The target is a DUF2829 domain-containing protein from Clostridium tyrobutyricum, with this sequence: MENLTICDFGYAIKELKEGFKVRRQGWNGKGMFLTLFKPQVLIAKSEDGRVGEKEWLIPGDIKLEIQKTVYLKTVQDALVPWTPSQTDMLATDWERA

The starting design is a 68-residue minibinder: SEEVERRELGDYLVEIVRVPDGDSAIYTITLRRKGSPKRKRLRFEIPADLEELRREIFKILIDRLIGQ

Here is the predicted structure of the unmutated complex.
């Protein structure tokens, strides 16, 4: 079954949207992959707030809106926002990581 | 199963405490200027699917606490 299907950038994007991690075969698999985070809201509560409950925001609280974004896990074990190169977009060696 | 990380950031001391909670974790960040007893604290939950992004989340929250 290996390499019998062309796994192009469209396949990679479809897999990311379905919740899978993907990588280029040429990344040699050593800790590098793409992941897509779904949009989410994170509320960091100050000392007077309670985590996990529906509460009004108070001064000192911080609301983070996590946007729908593709991240690359680098060889340095960091997650950075990913911008595809033309080479990445035209590649046919995408696979699940 | 409480995990504690402490680090310095310029004139600030940062403490990050992690307590697992099912498939998520509850985090508490405490920020204090060196030599001051006053502190700022934030508490938040990171679900399992965001755990890999935790370092970016910490950076954003710490920067905002410093900017207050």
């Amino acid at each position: 079954m290996e390499n019998l299907t062309i796994c192009d950038f469209g396949y990679a994007i479809k897999e990311l949207k379905e919740g899978f991690k993907v990588r280029r075969q040429g990344w040699n698999g050593k800790g590098m992959f793409l992941t897509l985070f779904k949009p989410q809201v994170l509320i960091a509560k100050s000392e007077d707030g309670r985590v996990g409950e529906k509460e009004w925001l108070i001064p000192g609280d911080i609301k983070l809106e996590i946007q729908k974004t593709v991240y690359l896990k680098t060889v340095q074990d960091a997650l950075v926002p990913w911008t595809p190169s033309q080479t990445d977009m035209l590649a046919t060696d995408w696979e699940r990581a | 199963s409480e995990e504690v990380e402490r680090r310095e950031l310029g004139d600030y001391l940062v403490e990050i405490v992690r307590v697992p909670d099912g498939d998520s974790a509850i985090y508490t960040i405490t920020l204090r200027r060196k030599g001051s007893p006053k502190r700022k604290r934030l508490r938040f939950e990171i679900p399992a699917d965001l755990e890999e992004l935790r370092r970016e989340i910490f950076k954003i929250l710490i920067d905002r606490l410093i900017g207050q």

All structures and binding effects here are computed, not measured.

The binder's fourth strand lies along a target strand, with Arg43 hydrogen bonding backbone to backbone with target Lys45. The following loop and helix set Leu50, Leu53, Ile57, Ile60 and Leu61 against a hydrophobic surface that includes target Phe37, Leu42, Ile62 and Leu64. Binder Arg39 and Glu52 form salt bridges with target Glu47 and Lys21. Every swap below is made in the binder, on the running best, initially this design.

Do Arg43 to Trp, Asp49 to Ala and Gln68 to Ser loosen the binder's hold?

Prediction: Yes, the hold is reduced. Trp43 keeps the backbone bond and adds packing on target Lys45 and Arg50, but Ala49 cannot make aspartate's hydrogen bond to target Gln40, and Ser68 loses a faint contact. The missing bond may outweigh the added packing, though no swap is tested alone.

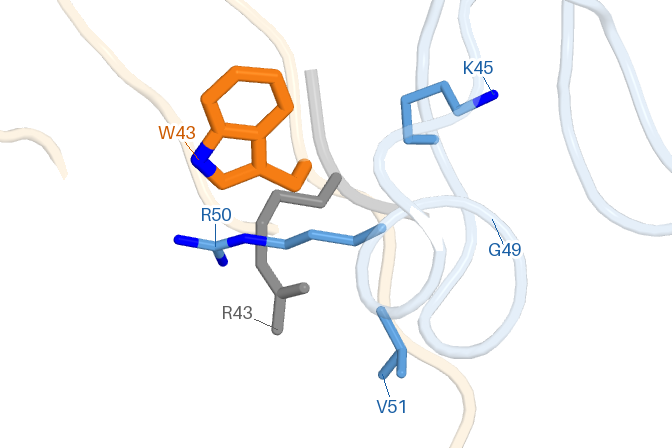
Arg43 to Trp beside target Lys45 and Arg50, with the old side chain gray, the new one orange and target residues blue. Here and below, any dashes link polar atoms that lie close in one sampled model; a bond that most other predictions lack is treated as absent in the text.

Is the variant with Glu45 to Leu, Ile57 to Ser and Ile60 to Val a gain, a loss or neutral for binding?

Prediction: A large loss, with no reliable placement on the target. Glu45 only grazed the target, whereas the isoleucines rested on target Leu42 and Leu64. Shrinking both, and making one polar, plausibly strips the helix of hydrophobic contact.

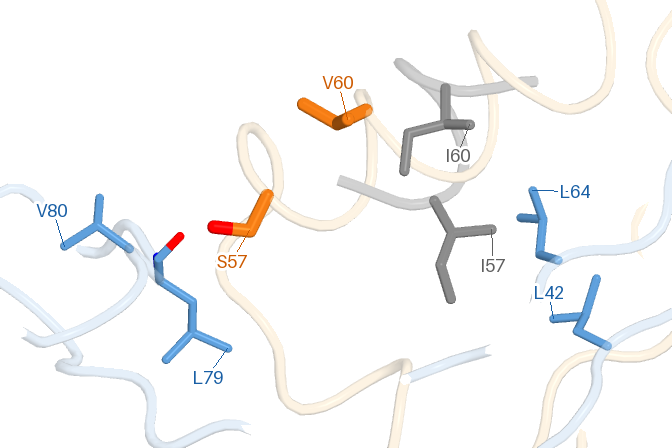
Ile57 to Ser and Ile60 to Val, overlaid on the earlier pose near target Leu42 and Leu64.

Arg41 to Glu, Arg43 to Leu and Leu53 to Thr make a better binder: agree or disagree?

Prediction: Disagree; it binds far worse, and its position is uncertain. Glu41 would put negative charge where arginine lay against target Glu47, and Thr53 offers target Phe37 and Tyr71 less hydrophobic surface than leucine. Either could contribute.

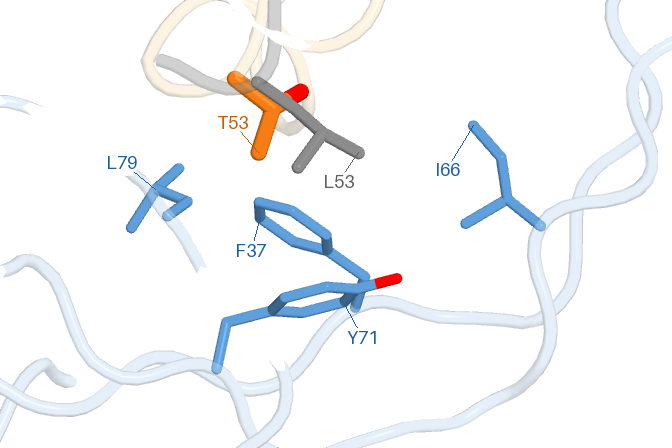
Leu53 to Thr among target Phe37, Ile66, Tyr71 and Leu79.

With Arg43 to Tyr, Ile60 to Thr and Gly67 to Ala, is the binder better, worse or equivalent?

Prediction: Better, and all three swaps carry forward. Tyr43 keeps the strand pairing and adds contact with target Ser46, Glu47 and Arg50. Thr60 still meets target Leu64, while Ala67, a residue that suits helices, has no lasting target contact. The ring's added surface is a plausible cause, but credit cannot be divided.

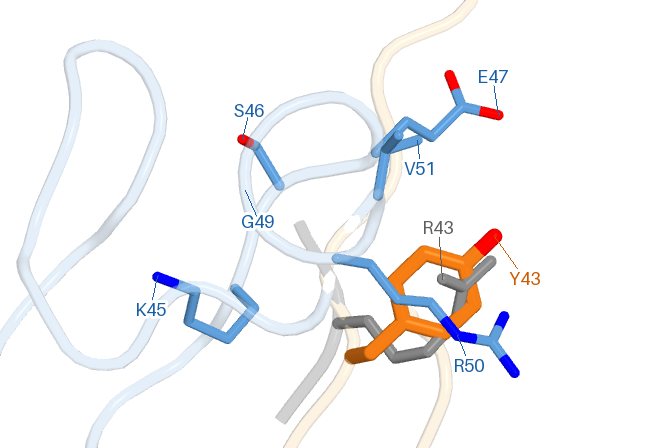
Arg43 to Tyr beside target Lys45, Ser46, Glu47 and Arg50.

How does Leu65 to Met compare with the running best?

Prediction: It probably matches it, and Leu65 stays. Leucine at this helix position leans on target Ile62, while methionine just brushes it, suggesting that this contact matters little.

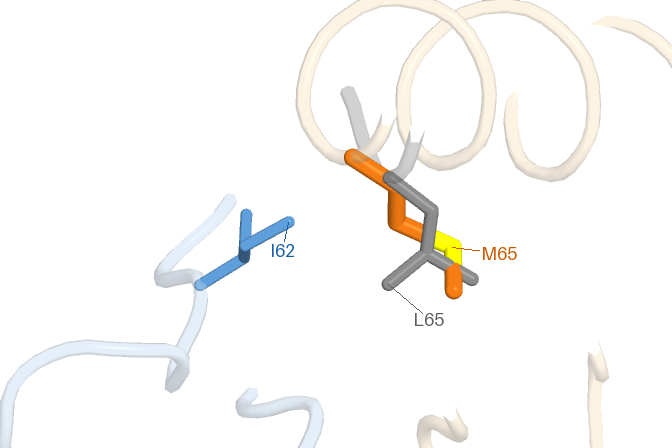
Leu65 to Met near target Ile62.

Is the Glu8 to Asp variant worse at binding than the running best?

Prediction: No, it is about equivalent and is not kept. Neither acid in the first strand makes a stable target contact. Elsewhere, binder Arg64 gains a hydrogen bond to the backbone of target Lys63, with no evident benefit.

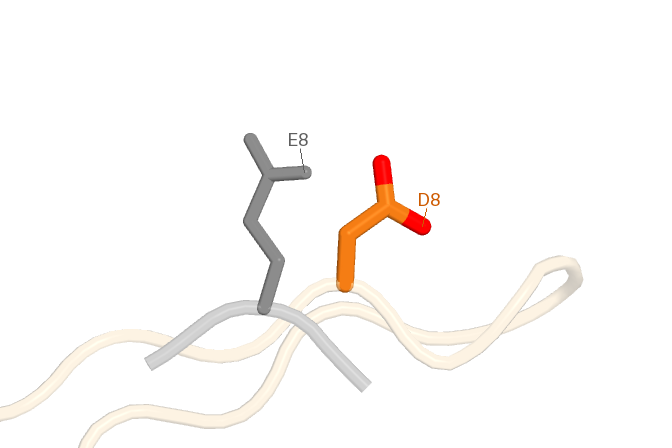
Glu8 to Asp, with no target residue close enough to draw.

Do Asp49 to Glu, Leu53 to Lys and Arg64 to Ala weaken the hold?

Prediction: Yes, greatly, and no dependable pose emerges. In the running best, Asp49 engages target Lys38 and Gln40, Leu53 nestles among target Phe37, Ile66, Tyr71 and Leu79, and Arg64 rests on target Ile62. All three sites change, and a charge in the hydrophobic pocket looks especially costly.

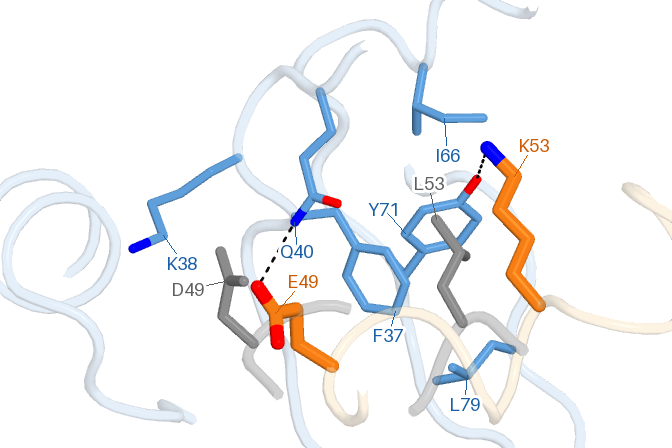
Leu53 to Lys and Asp49 to Glu near target Phe37, Lys38, Gln40 and Tyr71.

Does Glu52 to Gln count as a gain, a loss or neutral?

Prediction: A loss. This loop residue gives up its salt bridge with target Lys21 and settles against target Leu79. Since glutamine is nearly the same size, the negative charge seems to be what matters.

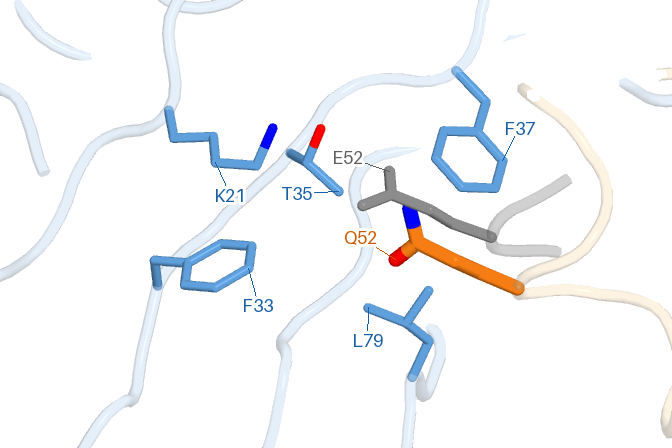
Glu52 to Gln near target Lys21 and Leu79.

Is it fair to claim that Arg39 to His, Leu61 to Ile and Arg64 to Trp improve binding?

Prediction: No, it binds far worse, without a trustworthy pose. His39 is shorter and usually neutral, a poor substitute in the salt bridge to target Glu47. Ile61 changes the branching of a side chain fitted against target Ala44, Ile62 and Leu64, and Trp64 adds bulk beside target Ile62. Any could be responsible.

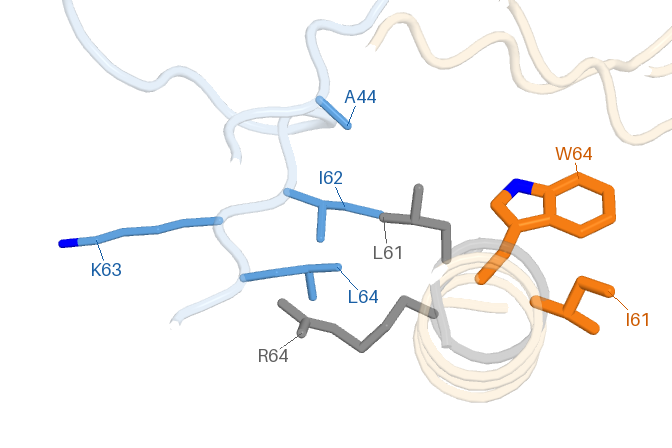
Leu61 to Ile and Arg64 to Trp, overlaid on the earlier pose by target Ala44, Ile62 and Leu64.

Do Leu42 to Glu, Glu52 to Met and Leu53 to Phe give a better, worse or equivalent binder?

Prediction: A much worse binder. Glu42 still touches target Ala44 and Ile62, and now Ser46, but brings charge to a nonpolar patch. Met52 trades the salt bridge for contact with target Phe33 and Leu79, and Phe53 misses target Ile66. Plenty of contact remains, apparently with less suitable chemistry.

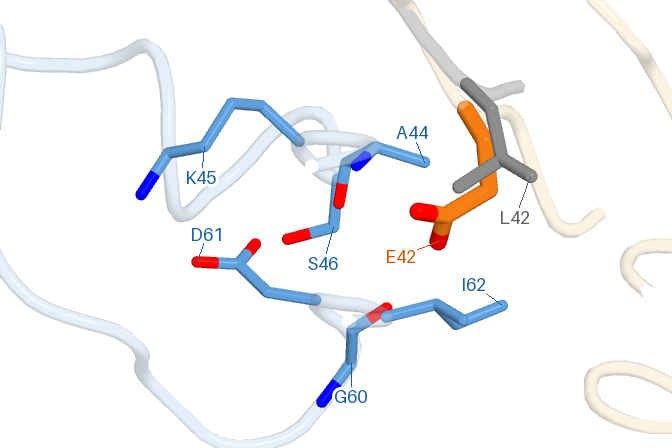
Leu42 to Glu beside target Ala44, Ser46 and Ile62.

How does Glu52 to Arg fare against the running best?

Prediction: It probably underperforms. Like glutamine, arginine lies on target Leu79 instead of pairing with target Lys21, and binder Leu53 also slips off target Ile66. This again points to a preference for an acid here.

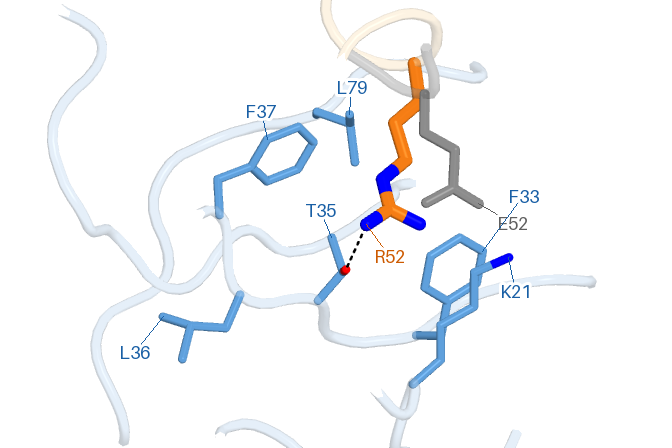
Glu52 to Arg near target Lys21, Phe37 and Leu79.

Does the Arg41 to Phe variant bind worse than the running best?

Prediction: Yes, it is worse. Arginine lay against target Glu47, which the ring only skims, and binder Tyr43 loses contact with target Ser46 and Glu47. New contacts from binder Leu42 and Arg64 do not compensate. A long, positive side chain probably suits this acidic neighbour better.

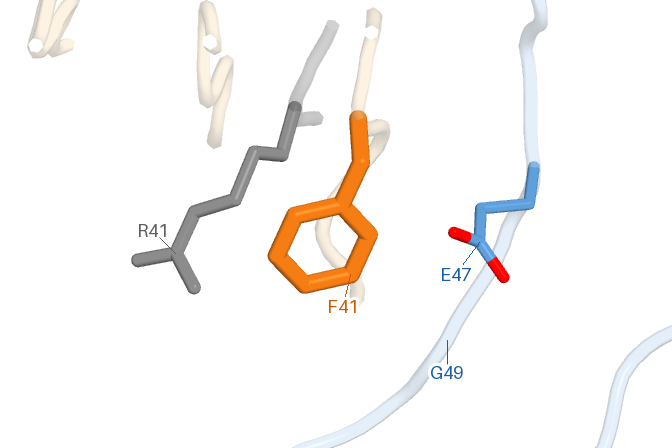
Arg41 to Phe near target Glu47 and Gly49.

Does Arg64 to Trp on its own reduce the hold?

Prediction: Yes, sharply. The ring reaches target Ile58 as well as Ile62, but the binder shifts. Its Asp49 loses the bond to target Gln40, its Phe44 leaves target Leu42 and its Tyr43 leaves target Ser46. The bulk seems to unseat the wider interface, and could explain the earlier variant containing Trp64.

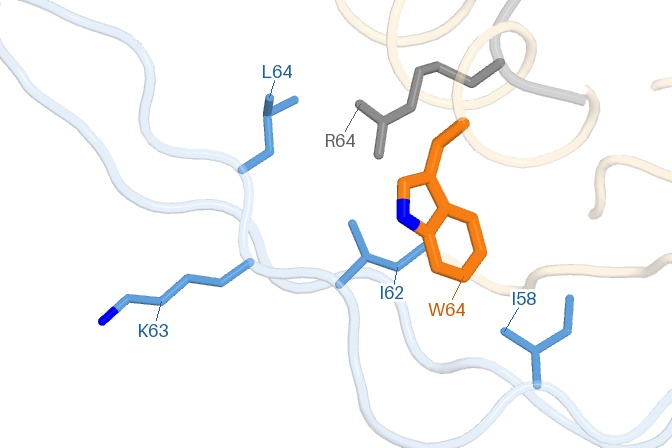
Arg64 to Trp beside target Ile58, Ile62 and Leu64.

Taken together, are Thr28 to Val, Tyr43 to Phe and Leu61 to Met a gain, a loss or neutral?

Prediction: A gain, and all three join the running best. Val28 makes no regular target contact, while Phe43 and Met61 keep their predecessors' partners, so the tyrosine hydroxyl appears dispensable. Binder Pro47 and Leu50 replace Phe44 against target Leu42, and binder Ile57 reaches target Leu64. The fit may be snugger, but no single swap can be credited.

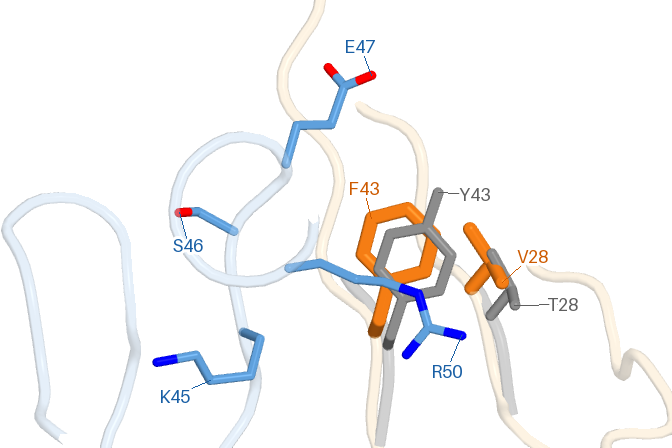
Tyr43 to Phe and Thr28 to Val, with target Lys45, Ser46, Glu47 and Arg50.

Leu42 to Met improves on the running best: agree or disagree?

Prediction: Disagree; it binds worse. Leucine on this strand touches both target Ala44 and Ile62, whereas methionine keeps only Ala44. Shape evidently matters here as well as hydrophobicity.

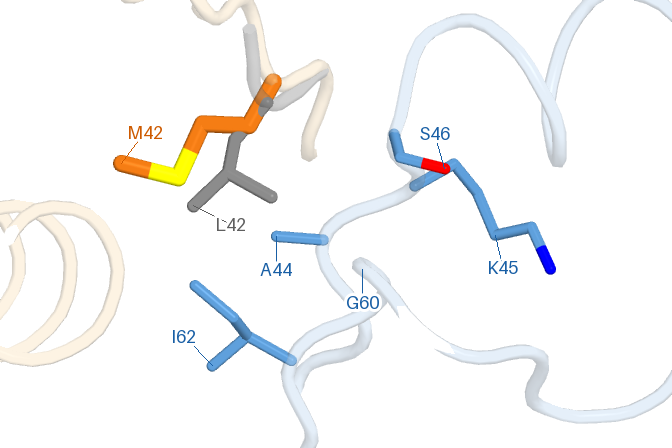
Leu42 to Met near target Ala44 and Ile62.

Is the Glu56 to Asn variant better, worse or equivalent?

Prediction: Better, and it becomes the running best. Glutamate on the helix hardly reached target Leu79, while asparagine hydrogen bonds to that residue's backbone. A short, neutral amide likely suits this edge of the hydrophobic pocket better than a charge.

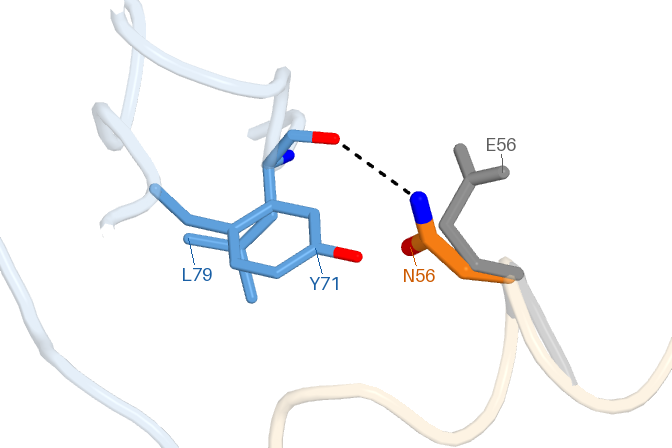
Glu56 to Asn near target Tyr71 and Leu79.

How do Leu42 to Gln, Pro47 to Ile and Glu52 to Phe measure up against the running best?

Prediction: The variant probably falls far short, with no convincing bound arrangement. Gln42 brings polarity to target Ala44 and Ile62, Ile47 replaces a rigid loop residue resting on target Leu42, and Phe52 cannot form a salt bridge. The separate costs are unknown.

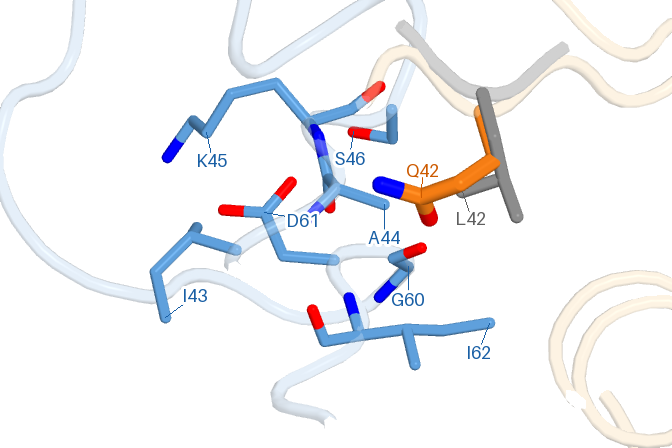
Leu42 to Gln, overlaid on the earlier pose near target Ala44 and Ile62.

Is the variant with Asp21 to Gly, Arg39 to Lys and Leu53 to Asp worse at binding?

Prediction: Yes, far worse. Binder position 21 stays out of contact, and Lys39 loses the salt bridge to target Glu47 despite its charge. Asp53 pairs with target Lys21 but keeps only Phe37 of leucine's partners, while binder Asn56 loses its hydrogen bond and Leu50 and Ile57 lose packing. The new salt bridge seems poor payment for a vacated pocket.

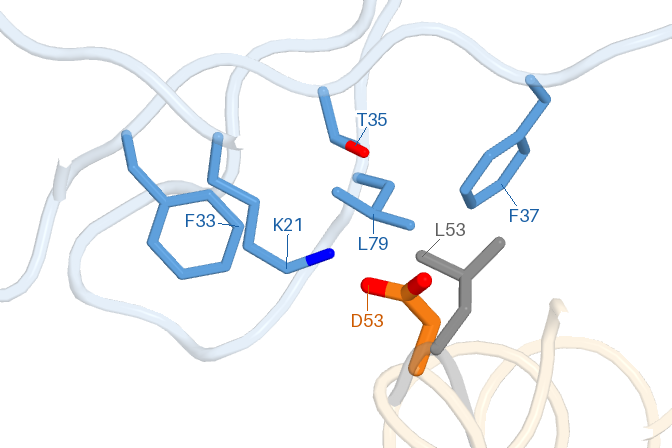
Leu53 to Asp near target Lys21, Phe37 and Leu79, with the old binder overlaid on the new pose.

Does Leu50 to Trp loosen the hold?

Prediction: Yes, by a large margin. The loop's new ring keeps target Phe37, Gln40 and Ile66 but exchanges target Leu42 for Pro39. Binder Asp49 loses its bond to target Gln40, and binder Ile57 moves from target Leu64 to Ile66. Tryptophan is probably too large for this site.

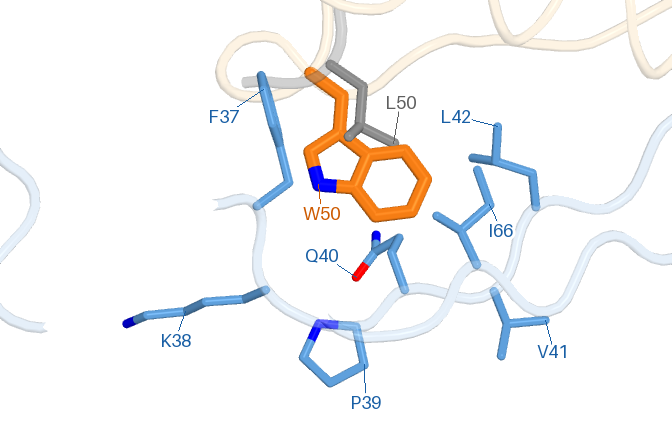
Leu50 to Trp among target Phe37, Pro39, Gln40, Leu42 and Ile66.

The best design overall carries Val28, Phe43, Asn56, Thr60, Met61 and Ala67. Its modelled interface is confident, and it is predicted to bind far better than the start: SEEVERRELGDYLVEIVRVPDGDSAIYVITLRRKGSPKRKRLFFEIPADLEELRRNIFKTMIDRLIAQ

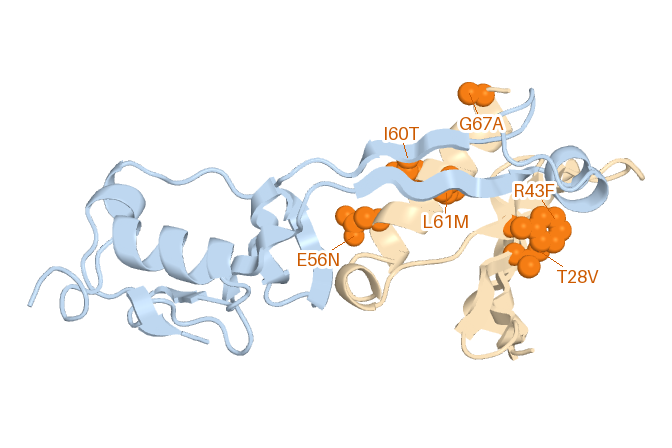
The final complex, with the target pale blue, the binder pale orange and side chains that differ from the start as orange spheres.

Against this target, the predictions favor a paired strand beside a closely fitted hydrophobic face. On the strand, binder position 43 bonds to the backbone of target Lys45, and the best designs lay a ring from it across target Ser46, Glu47 and Arg50. They keep leucine at 42 against target Ala44 and Ile62, leucines at 50 and 53 around target Phe37, and hydrophobic side chains at 57 and 61 against target Leu64.

Around that core, they favor an acid at binder position 52 for target Lys21, arginines at 39 and 41 for target Glu47, Asp49 for target Gln40, and Asn56 for the backbone of target Leu79. They disfavor tryptophan at 50 or 64 and loss of the charge at 52. Polar or charged residues at 42, 53 or 57 also look best avoided, though that evidence comes only from combined swaps.